Biochemist: A phenylalanine on one of the target's helices has several binder side chains gathered around it. The target is an HTH arsR-type domain-containing protein from Methanomicrobia, possibly just one domain of it, and its partner is a 94-residue minibinder.

Target: MPDAEKRTNAILRILEDQHPHSVSEIASRVNISEEKVELFLRFLAKYGFVTYDEDKKTATIRADSFSLKETSL

Starting binder: MSKKFSKEQRRFLKSIITIFLSNESPDKIAYRIASLLKKYIEKNPIDEENEPVIDMAFDIIYLAISGIDNEEKRKLGLERVKKLEEFVEKKKKN

Predicted complex (target, then binder):
Amino acid sequence: MPDAEKRTNAILRILEDQHPHSVSEIASRVNISEEKVELFLRFLAKYGFVTYDEDKKTATIRADSFSLKETSL
Amino acid sequence: MSKKFSKEQRRFLKSIITIFLSNESPDKIAYRIASLLKKYIEKNPIDEENEPVIDMAFDIIYLAISGIDNEEKRKLGLERVKKLEEFVEKKKKN
């Protein structure tokens, strides 16, 4: 389970800088298909964790959202 | 206010997201997440605190089902999730 959990954490870490990140960039960095990344980002946008730009296919974490990051320290 | 979830809720949500992002086939992903959701519902009340978590879990299950290419497997996944939805609705009325 470490590899799958590492992948989830990697996506969250990418989004933490609060800059826009594209589906293709994220998919390449974490080795997940673009289709699955887009589905996941749209899911996060639906529940208010990110803002998803349909035209640019980019996501930006919302600064006022709670973190799904665990307190894994 | 921001979306605040309990530690147990966050652990559950991270588990289903992690399964969704795994390399397993979409039908196995849908099955595993539905199984975790059923256990979560059996263990936790269906109230205002947990309804958003349950809604998120159902949405992820449907996302996984949308990736199933085999028609028979997709119909089976839909039947299973609809039965789980009926189970939830009955529990909400009691």
């Amino acid at each position: 389970m470490p590899d799958a959990e590492k992948r989830t954490n990697a996506i969250l870490r990418i989004l933490e800088d609060q800059h826009p990140h594209s589906v293709s960039e994220i998919a390449s960095r974490v080795n997940i298909s673009e289709e699955k990344v887009e589905l996941f980002l749209r899911f996060l946008a639906k529940y208010g964790f990110v803002t998803y730009d349909e035209d640019k296919k980019t996501a930006t974490i919302r600064a006022d959202s709670f973190s799904l990051k665990e307190t894994s320290l | 206010m921001s979306k605040k979830f309990s530690k147990e809720q966050r652990r559950f949500l991270k588990s289903i997201i992690t399964i969704f992002l795994s390399n397993e086939s979409p039908d196995k992903i849908a099955y595993r997440i539905a199984s975790l959701l059923k256990k979560y519902i059996e263990k936790n009340p269906i109230d205002e605190e947990n309804e958003p978590v349950i809604d998120m879990a159902f949405d992820i299950i449907y996302l996984a089902i949308s990736g199933i290419d085999n028609e028979e497997k997709r119909k089976l996944g839909l039947e299973r999730v609809k039965k789980l939805e009926e189970f939830v609705e009955k529990k909400k009325k009691n």

Structural biologist: That is target F43, contacted by M56, D59, I60 and L63 of the binder's third helix. The binder's first helix lies against target T8, K36 and F40. All structures and binding effects here are model predictions, and experiments might show something different.

Biochemist: Each variant is compared with the baseline, the best design so far. What about S2N with M56I? Binder S2 has no stable contact, while M56 rests on target F43, Y47 and F49.

Structural biologist: It ranks far lower. N2 grazes target D64, and I56 keeps F43 and Y47 but loses F49. A shorter, branched side chain may not span this aromatic patch, though the changes aren't separated.

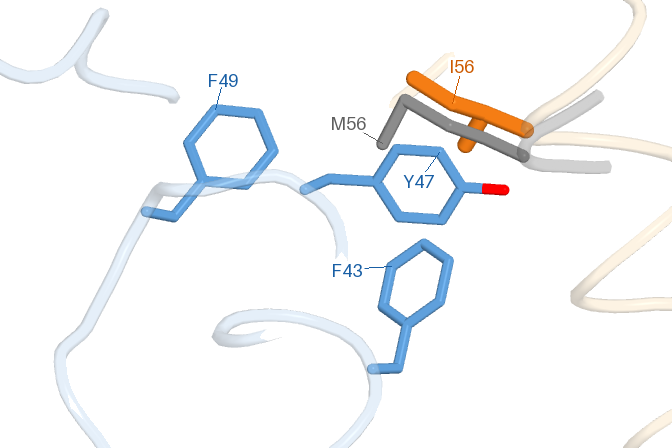
M56I beside target F43, Y47 and F49, with the old side chain gray, the new one orange and target residues blue. Here and below, any dashes link polar atoms that lie close in one sampled model; the text goes by what most predictions agree on, which may be fewer bonds.

Biochemist: And K3R, K14Y, F20A and I60L? On the target, K3 brushes Y47 through F49, K14 forms a salt bridge with E5 and a hydrogen bond to N9, F20 contacts K36, L39 and F40, and I60 meets F43.

Structural biologist: The ranking is about level, so the baseline stays. Y14 lies on target E5 and T8 and still bonds to N9, L60 keeps F43, and A20 retains only its backbone bond to K36. Either the salt bridge and phenyl ring are dispensable, or gains offset losses.

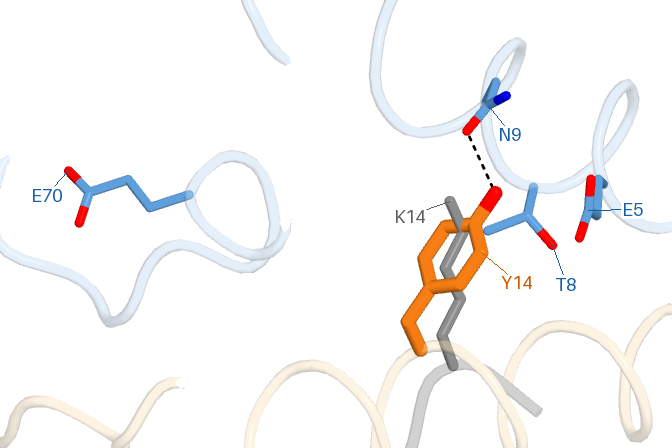
K14Y with target E5, T8 and N9.

Biochemist: Take F20W, N23H, I29L and L63F. F20 sits on target K36, L39 and F40, N23 and I29 skim R7 and K36 respectively, and L63 meets F43.

Structural biologist: They are predicted to weaken binding greatly. W20 keeps its partners and F63 adds target L39, but binder L21 loses its packing on K36 and F40. The bulkier rings may displace it.

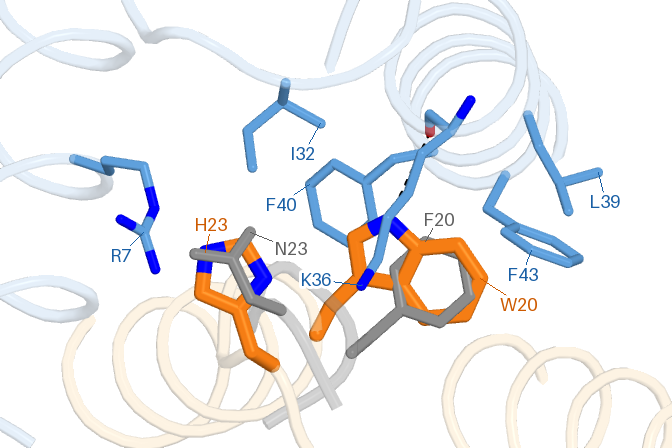
F20W and N23H near target R7, K36, L39 and F40.

Biochemist: What of F5Y, F20V, D55G and L63E? Besides F20's patch, these involve F5 on target F49, D55's backbone bond to Y47, and L63 on F43.

Structural biologist: That variant ranks far worse, with no reliable bound arrangement. A charge beside target F43 or a helix-loosening glycine could be responsible.

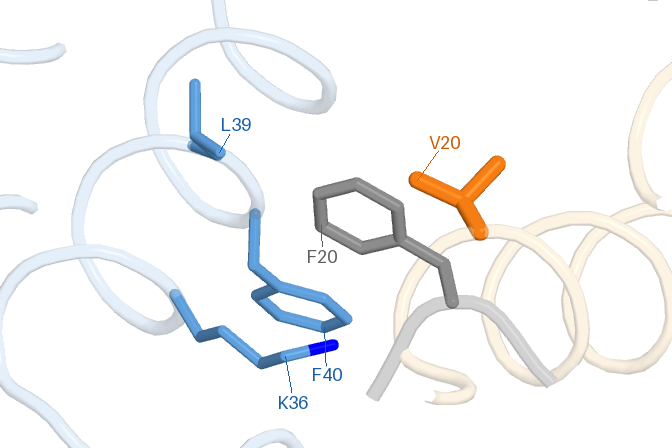
F20V with target K36, L39 and F40.

Biochemist: How about S2I, F5I, L21V and S22Y? S2 is free and F5 lies on target F49. L21 nestles among T8, I11, I32, K36 and F40 with a backbone bond to R7, and S22's backbone bonds to K36.

Structural biologist: It ranks much lower, and its placement is uncertain. Shrinking binder F5 and L21 might strip packing from separate parts of the site.

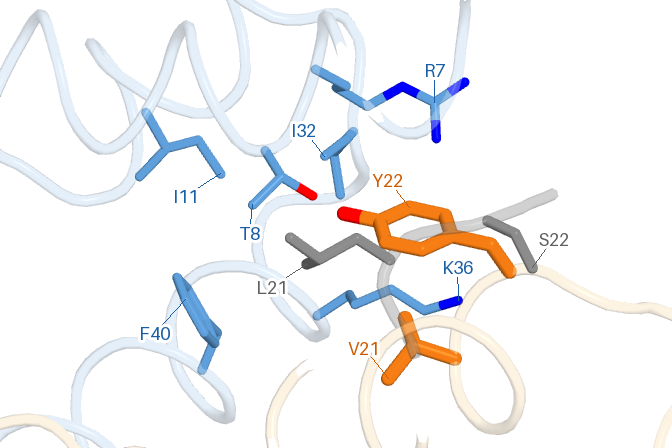
L21V and S22Y overlaid on the baseline pose, near target T8, I32, K36 and F40.

Biochemist: Consider S2H, F20Y, D55W and D59L. We've seen the others' contacts; D59 rests on target F43 and Y47, bonds to Y47 and pairs with K46's charge.

Structural biologist: Predicted binding weakens sharply, with no trustworthy pose. Leucine can make neither of D59's polar interactions, which is one possible cause.

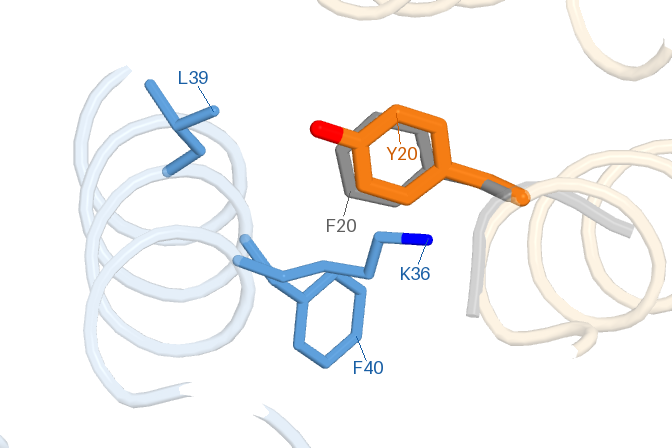
F20Y overlaid on the baseline pose, beside target K36, L39 and F40.

Biochemist: And K3L with N23V? K3 only brushes target Y47, G48 and F49, and N23 only skims R7.

Structural biologist: The pair ranks far worse and can't be placed with confidence. Such faint contacts don't explain a drop that large.

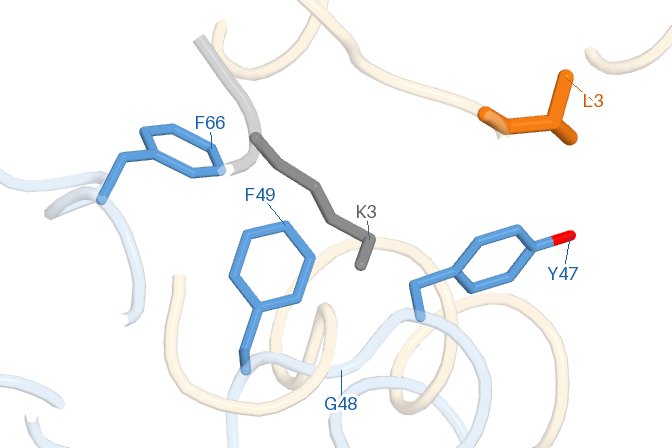
K3L overlaid on the baseline pose, near target Y47, G48 and F49.

Biochemist: What about K3M with T18Y? K3 is peripheral, while T18 touches target A4 and hydrogen-bonds to T8.

Structural biologist: This ranks lower. M3 grazes target F66, and Y18 lies on A4 and E5 without the T8 bond. Binder L21 also loses target I11, and L63 loses F43. Threonine's small size and nearby hydroxyl probably suit this spot better than a long ring.

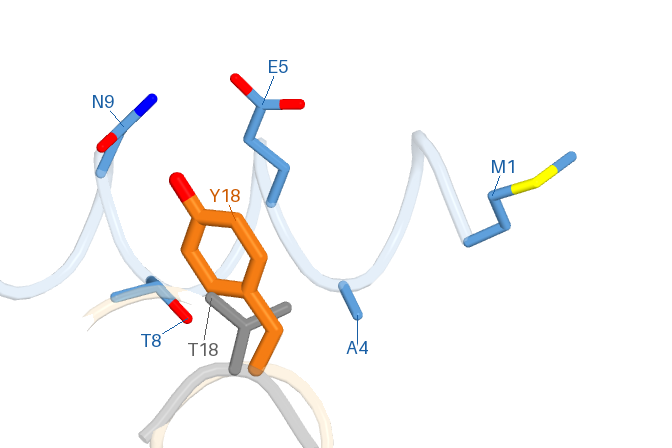
T18Y with target A4, E5 and T8.

Biochemist: Suppose we have D55A and I60T. D55 bonds through its backbone to target Y47, and I60 leans on F43.

Structural biologist: The ranking falls a long way. Both new residues hardly reach those partners, and binder D59 stops packing on target Y47. Small, polar threonine probably covers F43 poorly, though alanine may contribute to the loss.

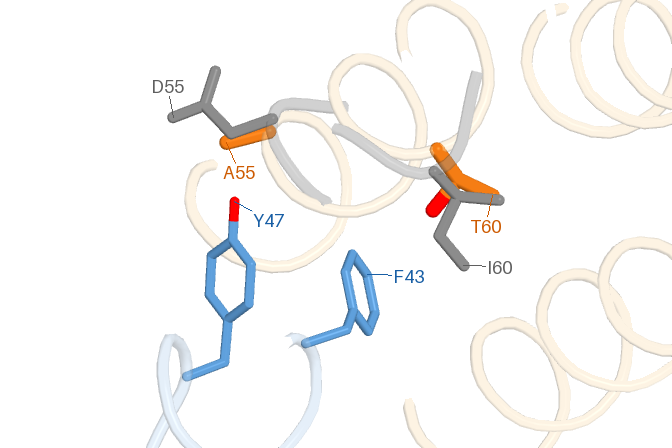
I60T and D55A beside target F43 and Y47.

Biochemist: And K14H, L21E, D55E and D59Q? On the target, K14 engages E5 and N9, L21 fills the pocket by I32 and F40, D55 bonds to Y47, and D59 bridges to K46.

Structural biologist: They rank much worse, leaving no dependable pose. Burying glutamate in a largely nonpolar pocket is a likely cost, although the salt bridges are altered too.

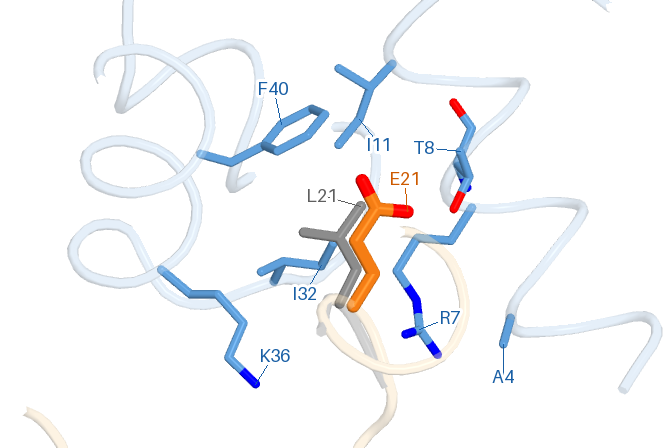
L21E overlaid on the baseline pose, among target T8, I11, I32 and F40.

Biochemist: How do F5Y, M56L, D59Y and L63F fare? The original residues all contact the target's aromatic patch of F43, Y47 and F49.

Structural biologist: They are predicted to weaken binding substantially, and the arrangement is unresolved. Crowding is plausible, but no single change can be blamed.

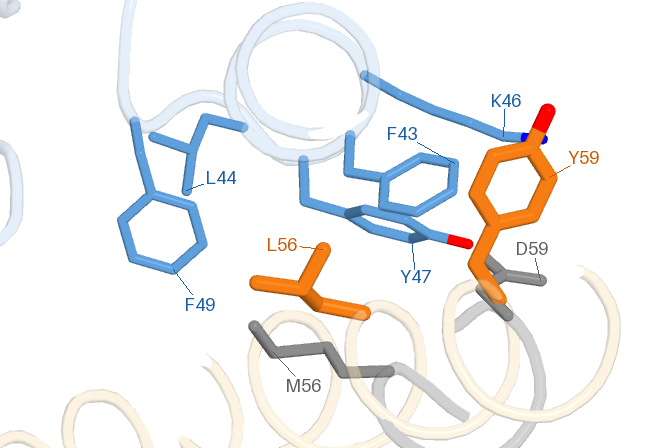
D59Y and M56L near target F43, K46, Y47 and F49.

Biochemist: What about M1P with K14M? M1 has no lasting contact, and K14 has its links to target E5 and N9.

Structural biologist: This ranks higher and becomes the baseline, so both carry forward. P1 merely grazes target D64. M14 gives up the polar links and settles against T8, L12 and L68, while binder L21 loses target I11. Methionine's flexible, nonpolar chain probably gains more from those leucines than lysine does from an exposed salt bridge, though P1 may help.

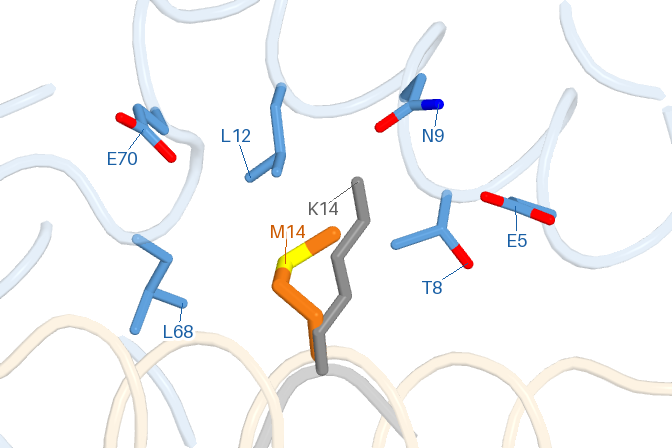
K14M with target E5, T8, N9, L12 and L68.

Biochemist: Now R10K, N23D, D59H and I60L. R10 rests on target L68, N23 skims R7, D59 contacts F43, K46 and Y47, and I60 meets F43.

Structural biologist: Together they are predicted to strengthen binding, and all enter the baseline. K10 and L60 keep the same partners. D23 forms a salt bridge with target R7, although binder L21 loses its backbone bond there. H59 trades the K46 salt bridge for packing and still bonds to Y47, which binder D55 now engages more closely. The new charge pair and a ring that can hydrogen-bond are plausible contributors, but neither is isolated.

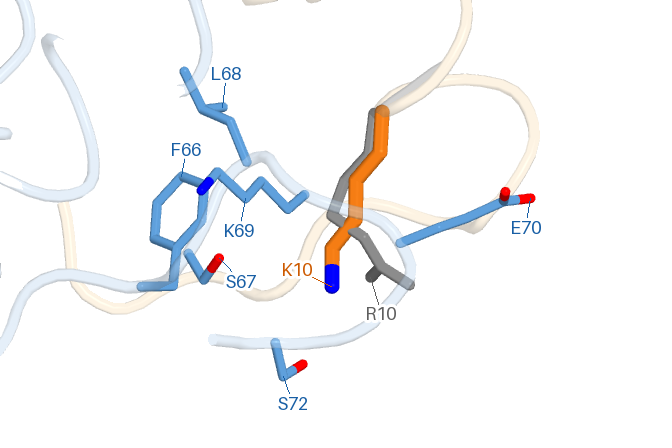
R10K near target F66, L68 and E70.

Biochemist: From there, R11Q, L21M, S22D and H59F? R11 is free. L21 contacts target T8, I32, K36 and F40, S22 bonds to K36, and H59 lies on F43, K46 and Y47.

Structural biologist: That ranks worse. D22 adds target A4, but M21 loses T8 and F59 cannot hydrogen-bond to Y47. Binder T18's bond and D23's salt bridge also vanish, so the cost may be spread across both helices.

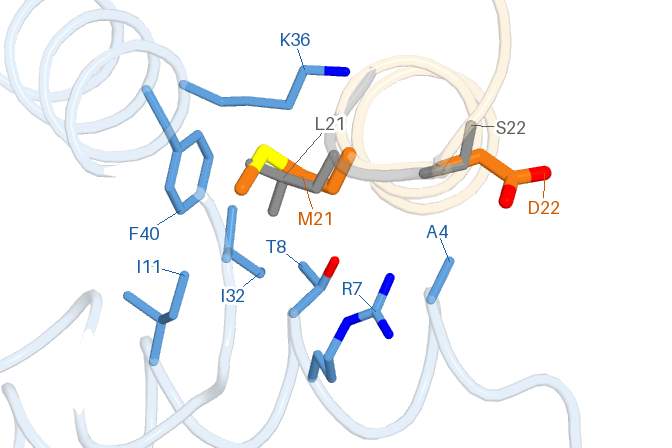
L21M and S22D near target A4, T8, K36 and F40.

Biochemist: And M14K with L21V? M14 sits on target L12 and L68, and L21 on T8, I32, K36 and F40.

Structural biologist: Predicted binding weakens. K14 regains the bond to target N9 but leaves the leucines. V21 contacts R7 and F40, losing T8, I32 and K36. Valine seems too short for the pocket, though the reversion could also account for the drop.

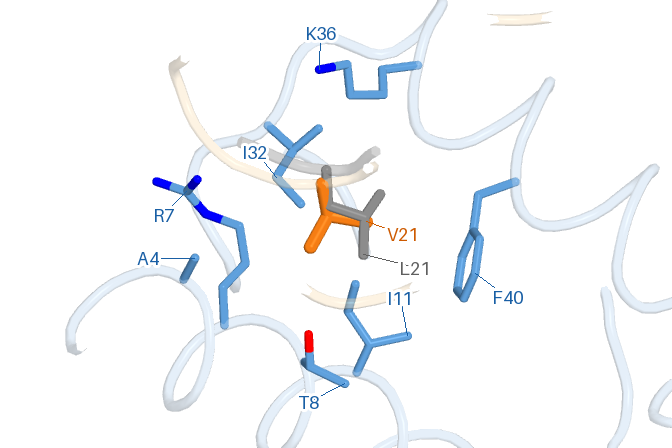
L21V among target R7, T8, I32, K36 and F40.

Biochemist: What of S2T and D55L? S2 brushes target D64 and F66, while D55 packs against Y47 and hydrogen-bonds to it.

Structural biologist: The ranking hardly moves, and neither is kept. T2 bonds to the backbone of target D64, while L55 only grazes Y47. The effects may cancel, or both may be minor.

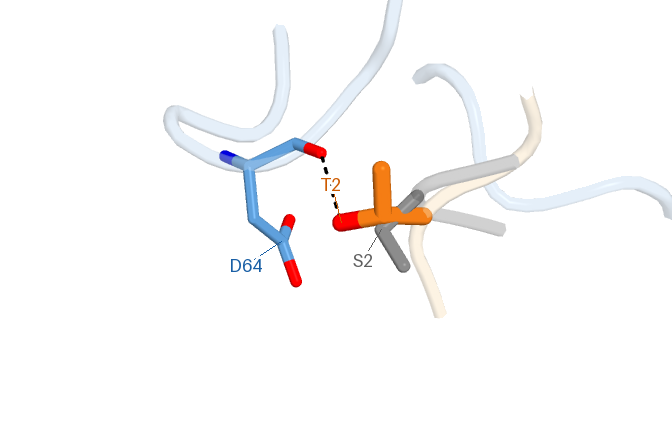
S2T beside target D64.

Biochemist: How about L13I and H59I? L13 just reaches target L68, and H59 contacts F43 and K46 and bonds to Y47.

Structural biologist: They rank lower. I13 has no stable contact, and I59 keeps target F43 and K46 but loses Y47. Binder D55 also loses its packing and backbone bond there. As with H59F, the missing hydrogen bond may matter, though again it isn't the only change.

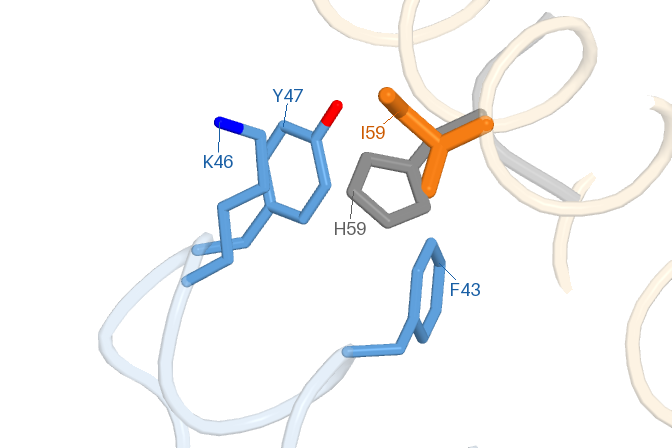
H59I with target F43, K46 and Y47.

Biochemist: And K7E, E8D, E48D and E51L? K7 brushes target E70, and the rest have no persistent contact.

Structural biologist: It ranks about the same, leaving the baseline in place. E7 touches target T71, and the others stay off the interface, which probably explains the small effect.

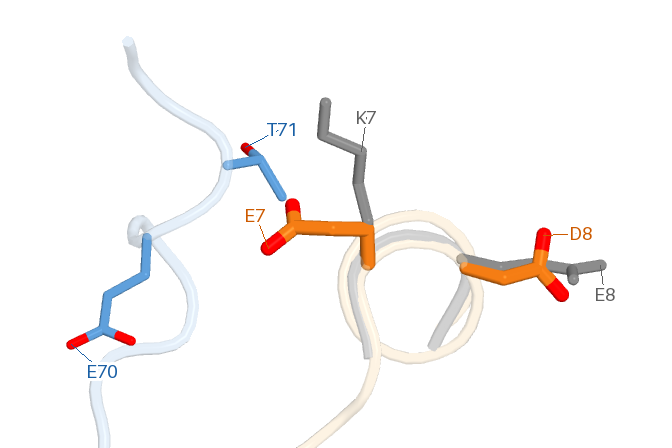
K7E and E8D near target E70 and T71.

Biochemist: Which design is best overall?

Structural biologist: The one carrying M1P, R10K, K14M, N23D, D59H and I60L. It ranks above the start, and its predicted interface is confident.

Final binder: PSKKFSKEQKRFLMSIITIFLSDESPDKIAYRIASLLKKYIEKNPIDEENEPVIDMAFHLIYLAISGIDNEEKRKLGLERVKKLEEFVEKKKKN

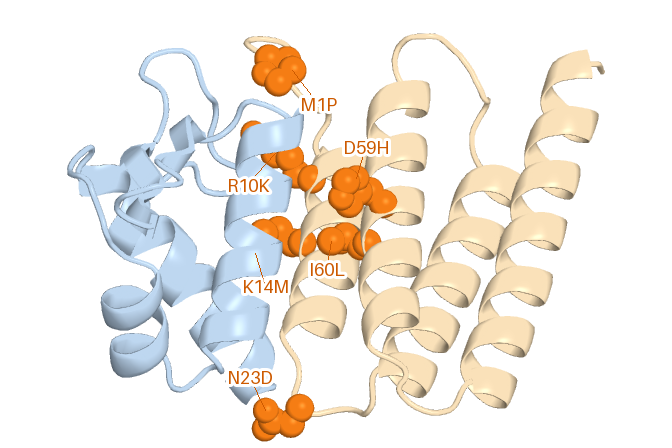
The final complex, with the target pale blue, the binder pale orange and side chains that differ from the start as orange spheres.

Biochemist: So what does this target want from a binder?

Structural biologist: The predictions favor nonpolar cover for target F43, Y47 and F49: binder F5, I17, a long M56, and leucine or isoleucine at 60. Position 59 appears to suit a residue that both packs and hydrogen-bonds to Y47, such as histidine. They also favor binder L21 in the pocket by target I32 and F40, and M14 against L12 and L68. Around these, binder T18 bonds to target T8, the backbones of F20 and S22 bond to K36, and D23 pairs with R7.

The predictions argue against a shorter or charged residue at binder position 21, a large ring at 18, a small polar residue at 60, and a purely nonpolar one at 59. Since every variant combines changes, these preferences remain inferences.